A binder for the PUA domain of ribosomal RNA large subunit methyltransferase I, from Escherichia coli O157:H7, faces two kinds of chemistry at one site. Exposed aromatic rings lie close to arginines and lysines, so the binder has to cover a greasy surface while accommodating charged groups that are normally surrounded by water.

Target sequence: SVRLVLAKGREKSLLRRHPWVFSGAVARMEGKASLGETIDIVDHQGKWLARGAYSPASQIRARVWTFDPSESIDIAFFSR

Starting minibinder, 92 residues: MSGLSKEEILAILERYRERLERAKSLKEKLRLLKELRRSELFKEYAKEVFSDSEVREIESIAENAPPGDESAKKMVSYIALDIVDQIEGELE

Modelled complex:
Amino acid sequence: SVRLVLAKGREKSLLRRHPWVFSGAVARMEGKASLGETIDIVDHQGKWLARGAYSPASQIRARVWTFDPSESIDIAFFSR
Amino acid sequence: MSGLSKEEILAILERYRERLERAKSLKEKLRLLKELRRSELFKEYAKEVFSDSEVREIESIAENAPPGDESAKKMVSYIALDIVDQIEGELE
């Protein structure tokens, strides 16, 4: 699956459950994703932090929809 | 560098959080973000993690947003709070 790897120090926002990943927080992307695809968000050491919707052209590069690694995508989430 | 103690810096940050919470308009929140980016605290504790250009880009997007744009207010608030958290984290 596609992983969005955060720069060191930028994981603090997700640990506080702020739901947006700014483009400047991203160190690199492992894999390729299109607009709206679900991606995993990990810290600089590869520790899983969240899962969210990817937006490649946006300053808000990912919008988190879960902090629970067992939660799958469902239609109800995107309707909220 | 500031000659400020850890306790003085924490008090400044707490007052900043209060000002950010009280600021209800996008214009007021944006002013507070610019103040933080320009501060000695940002330069000393946050520039390793938050580049000046990243923060200025967020400011630019917010400046071009309609007055009262809730998404822009959240964007400004979230980056400002993230910067404050970084500064606090460096004091430990």

All structures and binding outcomes here come from computation, and none has been measured.

In the starting model, binder helix 5 lies across target H18, P19, W20 and F22 and reaches target K12, S13 and R16. Helix 4 meets target F22, G24 and Q59, while binder V49, F50 and E54 gather around target R10. Each design is made from the best design so far and compared with it. Substitutions are always in the binder, and target residues are labelled as such.

If I79->Y and Q86->Y are engineered into helix 5, the target is predicted to find the binder a tighter partner. Y79 rests on target F22, as the isoleucine does, and Y86 trades a hydrogen bond to target K12 for packing against target G9. Elsewhere, E88 gains a salt bridge to target R16 and D85 engages target K12 and S13, although V49 and D82 each lose a hydrogen bond. The broader rings may fill the interface better, but neither can be credited alone. Both are carried forward.

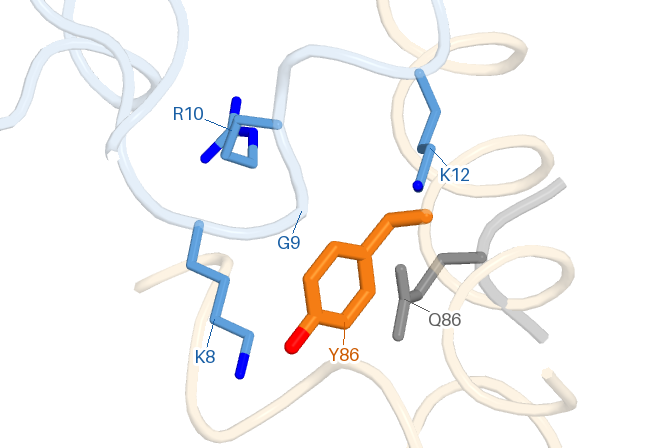
Q86->Y beside target K8, G9, R10 and K12, with the old side chain in gray, the new one in orange and target residues in blue. Only one of the repeated predictions is pictured each time, with dashes for its possible hydrogen bonds; the description keeps to bonds found in a majority of the models.

The variant with M75->R and Y78->M behaves in the model as a severely compromised binder. M75 touches target W20, F22 and I60, of which arginine keeps only F22. Methionine at 78 loses the tyrosine's contact with target P19. Placing a charge on the hydrophobic patch and removing a ring from it could both be costly, and the pair is dropped.

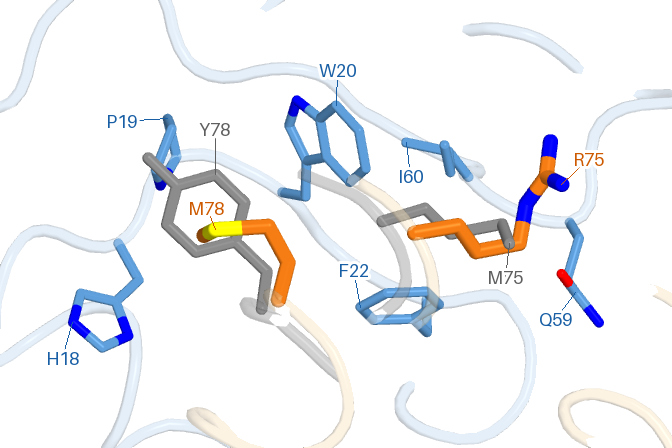
Y78->M and M75->R with target H18, P19, W20, F22, Q59 and I60.

Introducing K74->D into helix 5 leaves the predicted affinity about the same. Both side chains lie against target W20, which suggests that the sign of the charge matters little to this contact. K74 stays.

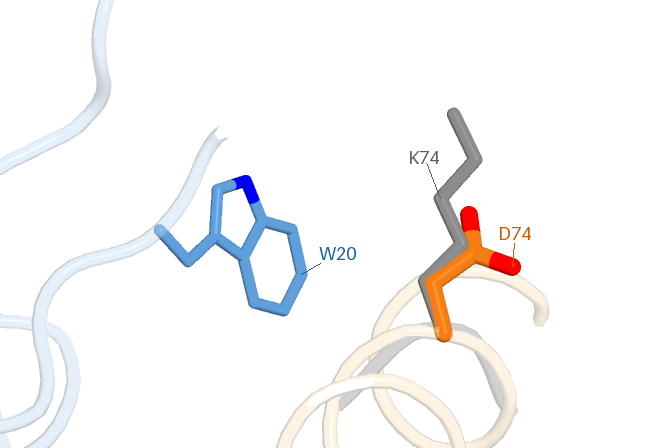
K74->D next to target W20.

The substitution D82->M is assessed as probably giving a far worse binder. From helix 5, D82 forms a salt bridge with target R10 and a hydrogen bond with target S13. A methionine side chain cannot replace those polar interactions, a plausible cause, though the model gives it no reliable placement to inspect. D82 is kept.

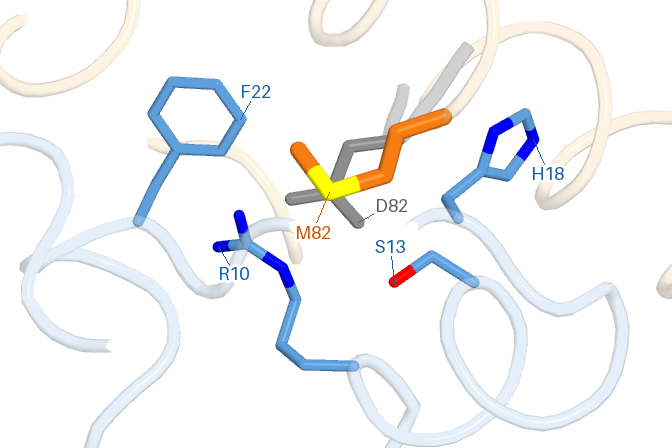
D82->M among target R10, S13, H18 and F22.

Computed against the best design so far, S71->E is positive for binding. The serine, on helix 5, only grazes target W20. The longer glutamate lies against that ring and forms a salt bridge with target R63, while D85 gains a hydrogen bond to target H18. Reach and negative charge together probably explain the gain, and E71 is carried forward.

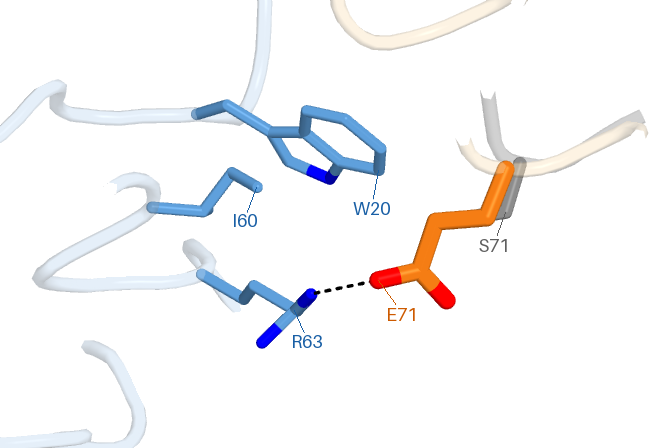
S71->E with target W20, I60 and R63.

As a result of G89->R, near the end of helix 5, predicted affinity is lost. Arginine makes fuller contact with target K12 than glycine does, but it also brings a positive charge close to target R16. Repulsion seems to outweigh the added packing, so G89 remains.

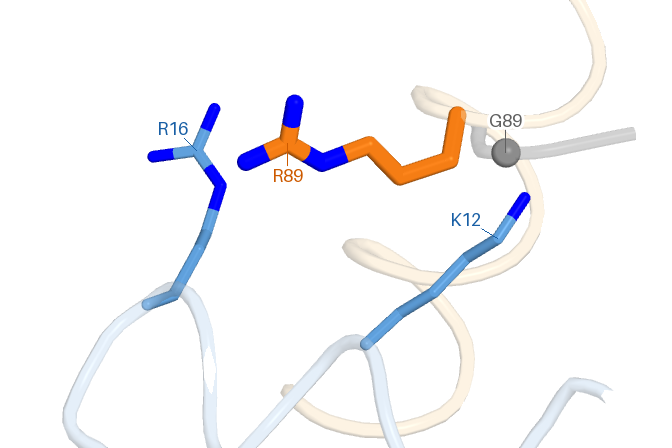
G89->R near target K12 and R16.

If F50->Y is built into the loop between helices 3 and 4, the target is expected to find the binder a much looser partner. F50 lies against target R10, whereas the tyrosine cannot be placed with confidence. The contacts therefore do not show why one hydroxyl costs so much. F50 is retained.

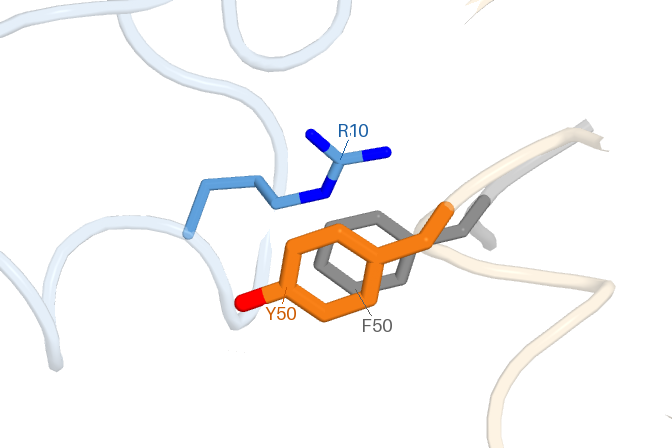
F50->Y beside target R10.

Variant L81->S is modelled as a weaker binder. The leucine, on helix 5, covers target H18, but serine only brushes target S13 and H18, and the hydrogen bond from D85 to that histidine disappears. The leucine's bulk probably supports this part of the interface, and it stays.

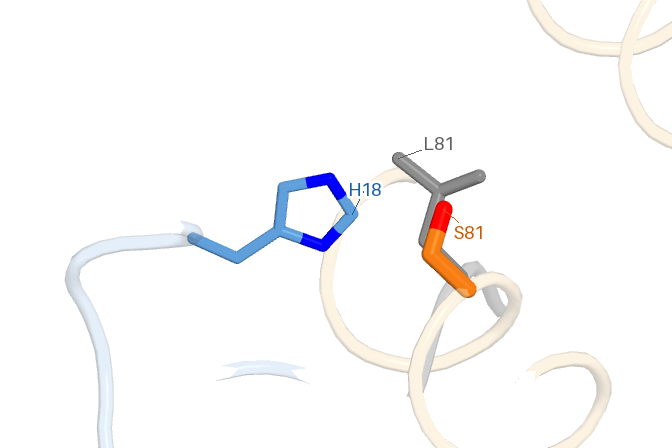
L81->S next to target H18.

Introducing R15->E and D82->M together sharply decreases the predicted affinity. Position 15, on helix 1, has no stable contact with the target in either form. M82 settles against target S13 and F22 without the aspartate's salt bridge or hydrogen bond, and Y78 loses contact with target H18 and F22. Since D82->M is also very damaging alone, it is the likelier cause. Neither substitution is kept.

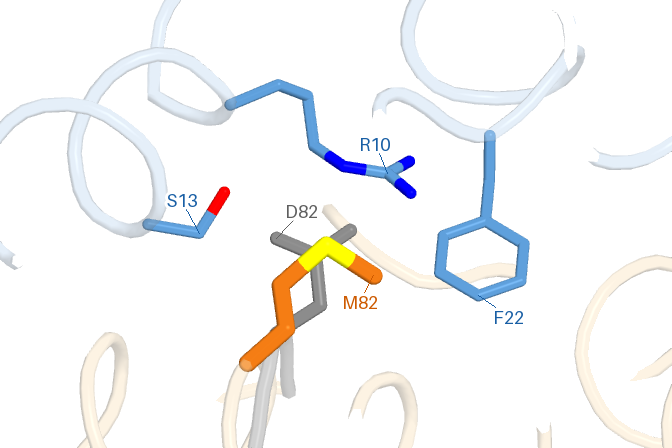
D82->M with target R10, S13 and F22.

The pair Y78->E and L81->V rates as a far worse binder in the prediction. Glutamate still reaches target W20 and F22 but gives up target H18 and P19, while valine preserves the contact of position 81 with target H18. Exchanging a ring for a carboxylate on an aromatic surface looks like the larger problem, though the two effects are not separated. Both substitutions are discarded.

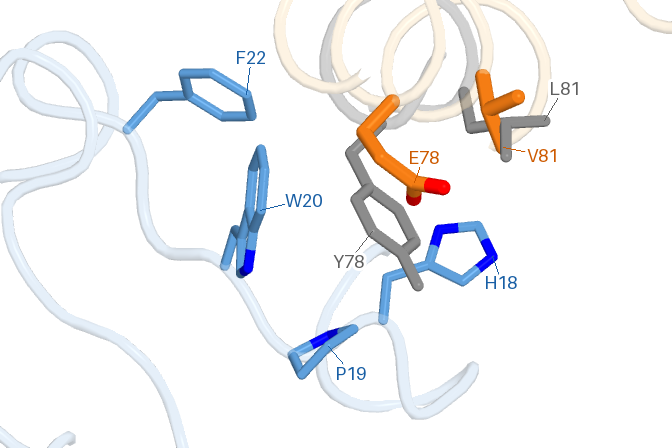
Y78->E and L81->V with target H18, P19, W20 and F22.

For R17->K with E57->V, the computed outcome is strongly negative for binding. On helix 1, lysine keeps a positive charge near target R16 but lacks the arginine's packing against it. On helix 4, valine touches target Q59 as glutamate does. I58 also loses target Q59, and D85 its hydrogen bond to target S13. These modest shifts do not clearly explain so large a drop, and the pair is set aside.

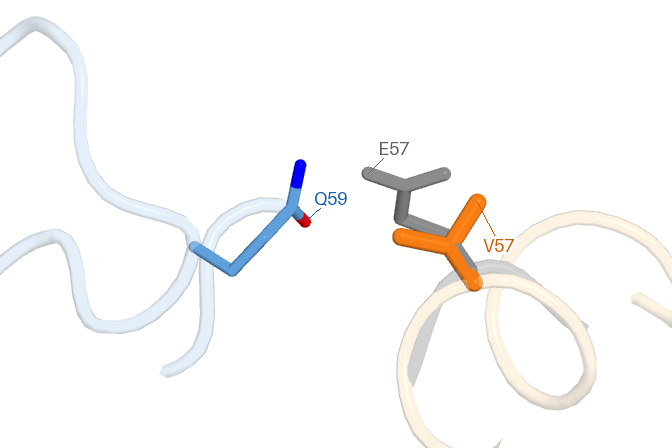
E57->V beside target Q59.

With M75->I, the binder is predicted to lose affinity. Isoleucine keeps the methionine's contacts with target F22 and I60 and also touches target W20. However, I58 parts from target Q59, and D85 loses packing on target S13 and its hydrogen bond to target H18. The branched side chain may seat helix 5 differently from the flexible methionine, which is retained.

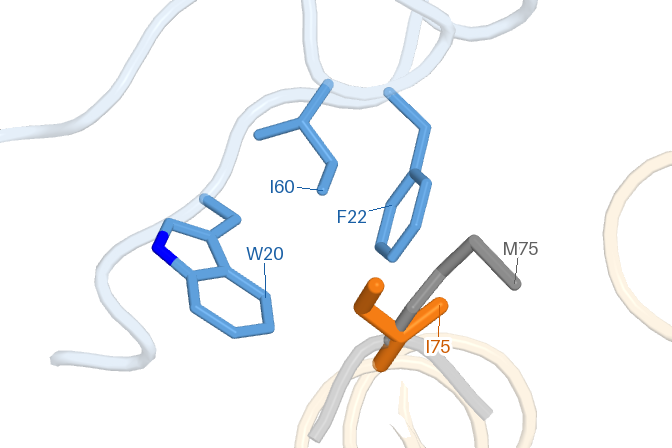
M75->I among target W20, F22 and I60.

If Y78->V is put into the binder, the target is predicted to hold it much more loosely. The tyrosine spans target H18, P19, W20 and F22, and valine reaches only the last of these. D82 also loses its salt bridge to target R10, and D85 its hold on target S13. This single substitution suggests that the large ring both covers the patch and steadies the neighbouring polar contacts. Y78 stays.

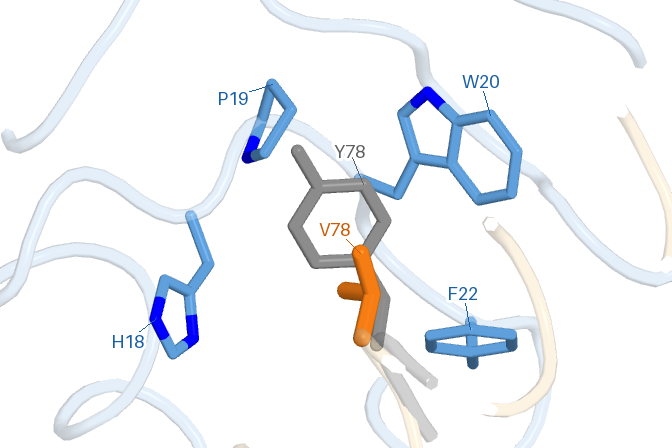
Y78->V with target H18, P19, W20 and F22.

Variant I61->V behaves in the model as roughly equivalent to the best design so far. Shortening this helix 4 residue leaves only a glancing contact with target Q59, so the isoleucine's closer packing appears to contribute little. The substitution is not adopted.

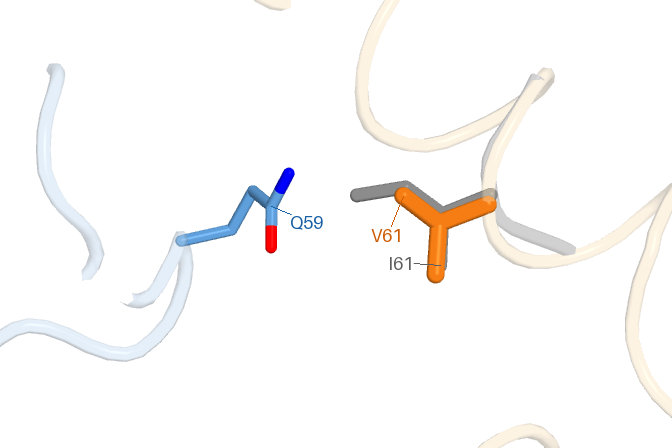
I61->V near target Q59.

Introducing E57->D leaves the expected affinity essentially unchanged. Aspartate keeps the charge but scarcely reaches target Q59, against which glutamate packs. Close contact with that glutamine again seems dispensable, and E57 remains.

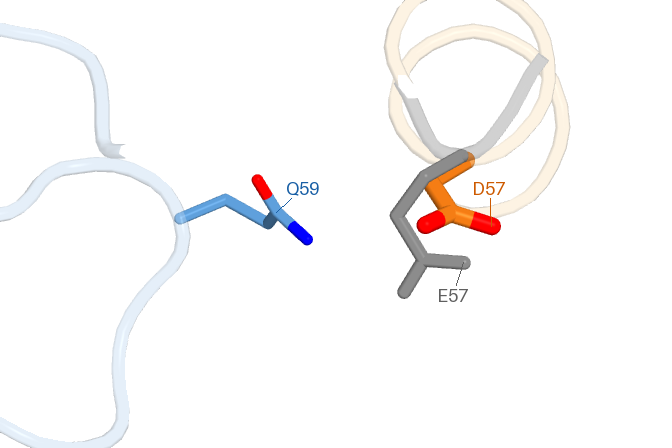
E57->D near target Q59.

The combination of Y79->W and D82->H is judged likely to bind far worse. It replaces the tyrosine on target F22 and the aspartate that bonds to target R10 and S13, and neither new residue has a dependable modelled position. Loss of the carboxylate would fit the D82->M results, although the tryptophan's bulk may also count. Neither is taken forward.

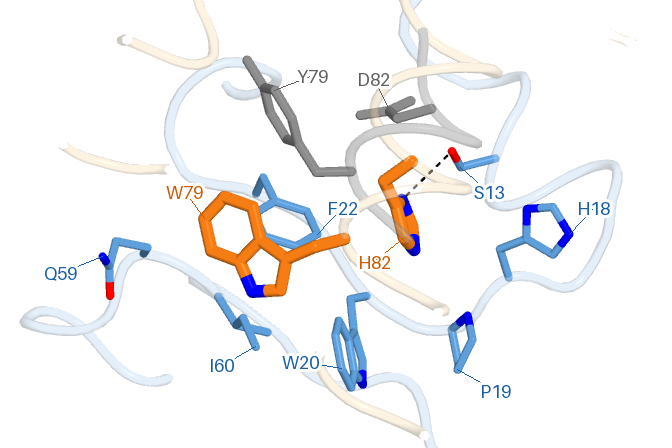
D82->H and Y79->W with target S13, H18, P19, W20, F22, Q59 and I60.

Compared with the best design so far, K74->V computes as negative for binding. Valine still touches target W20, but D82 exchanges its salt bridge with target R10 for contact with target F22, and D85 loses its hydrogen bond to target S13. Because aspartate is tolerated here, loss of the positive charge is an unlikely cause; valine's branched, nonpolar shape may instead disturb how the helix sits. K74 is kept.

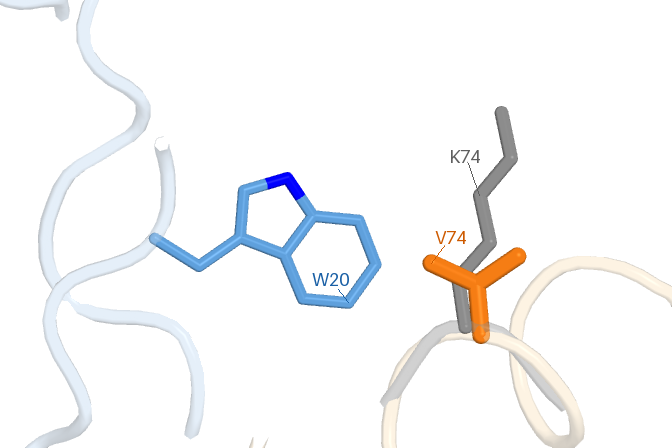
K74->V next to target W20.

As a result of V49->G, in helix 3, predicted affinity is gained. Valine packs against target R10, whereas glycine makes a backbone hydrogen bond to it, and Y86 now touches that arginine too. Removing the side chain may let target R10 settle closer to the backbone. The gain comes despite the loss of M75's contact with target I60 and of hydrogen bonds from D82 to target S13 and D85 to target H18. G49 is carried forward.

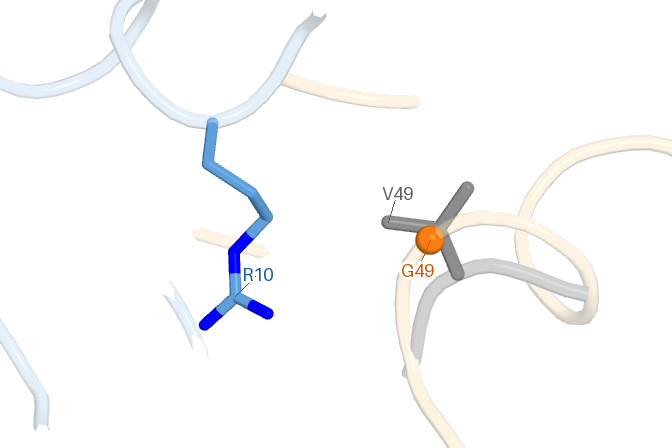
V49->G beside target R10.

If F50->Y and E88->R are engineered in together, the target is expected to find the binder a looser partner. In this setting Y50 both packs against target R10 and hydrogen-bonds to it. On helix 5, R88 turns a salt bridge with target R16 into a meeting of like charges, while R17 loses contact with that arginine and Y78 with target H18. Repulsion is a reasonable explanation, but F50->Y is unfavorable alone in an earlier design and may share the blame. Both are dropped.

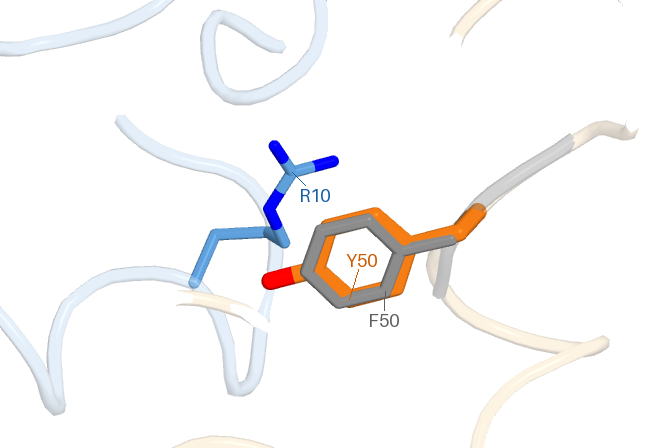
F50->Y with target R10.

The best design overall carries V49->G, S71->E, I79->Y and Q86->Y. It is predicted to bind far better than the starting design, and its interface is modelled with confidence.

Final sequence: MSGLSKEEILAILERYRERLERAKSLKEKLRLLKELRRSELFKEYAKEGFSDSEVREIESIAENAPPGDEEAKKMVSYYALDIVDYIEGELE

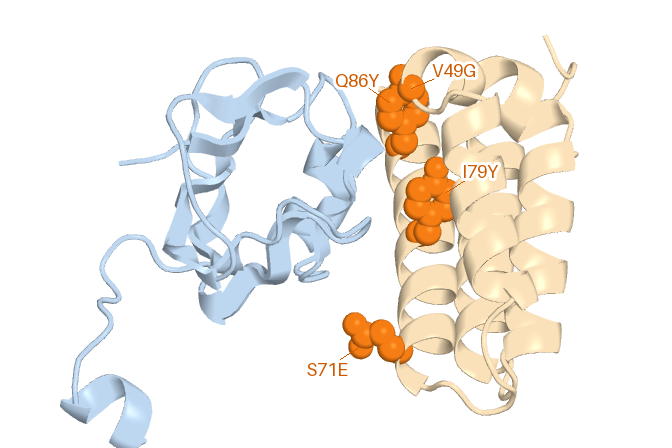
The whole final complex, with the target in pale blue, the binder in pale orange and the side chains that differ from the start as orange spheres.

The predictions favor a binder that covers the target's aromatic patch with large side chains and meets the surrounding arginines with acids. The central cover is a broad ring at 78, spanning target H18, P19, W20 and F22, supported by methionine at 75 and leucine at 81. Tyrosines at 79 and 86 are favored as a pair. Among the acids, the evidence is clearest for D82 facing target R10 and E71 facing target R63, while D85 and E88 pair with target R16 in the model. Target R10 is best accommodated by glycine at 49 and phenylalanine at 50, alongside a salt bridge from E54.

Slightly shorter side chains are tolerated at 57 and 61, as is aspartate at 74. The predictions argue against removing the ring at 78 or the carboxylate at 82, shrinking 81 to serine, adding a hydroxyl at 50, using beta-branched residues at 74 or 75, and bringing new positive charge close to target R16.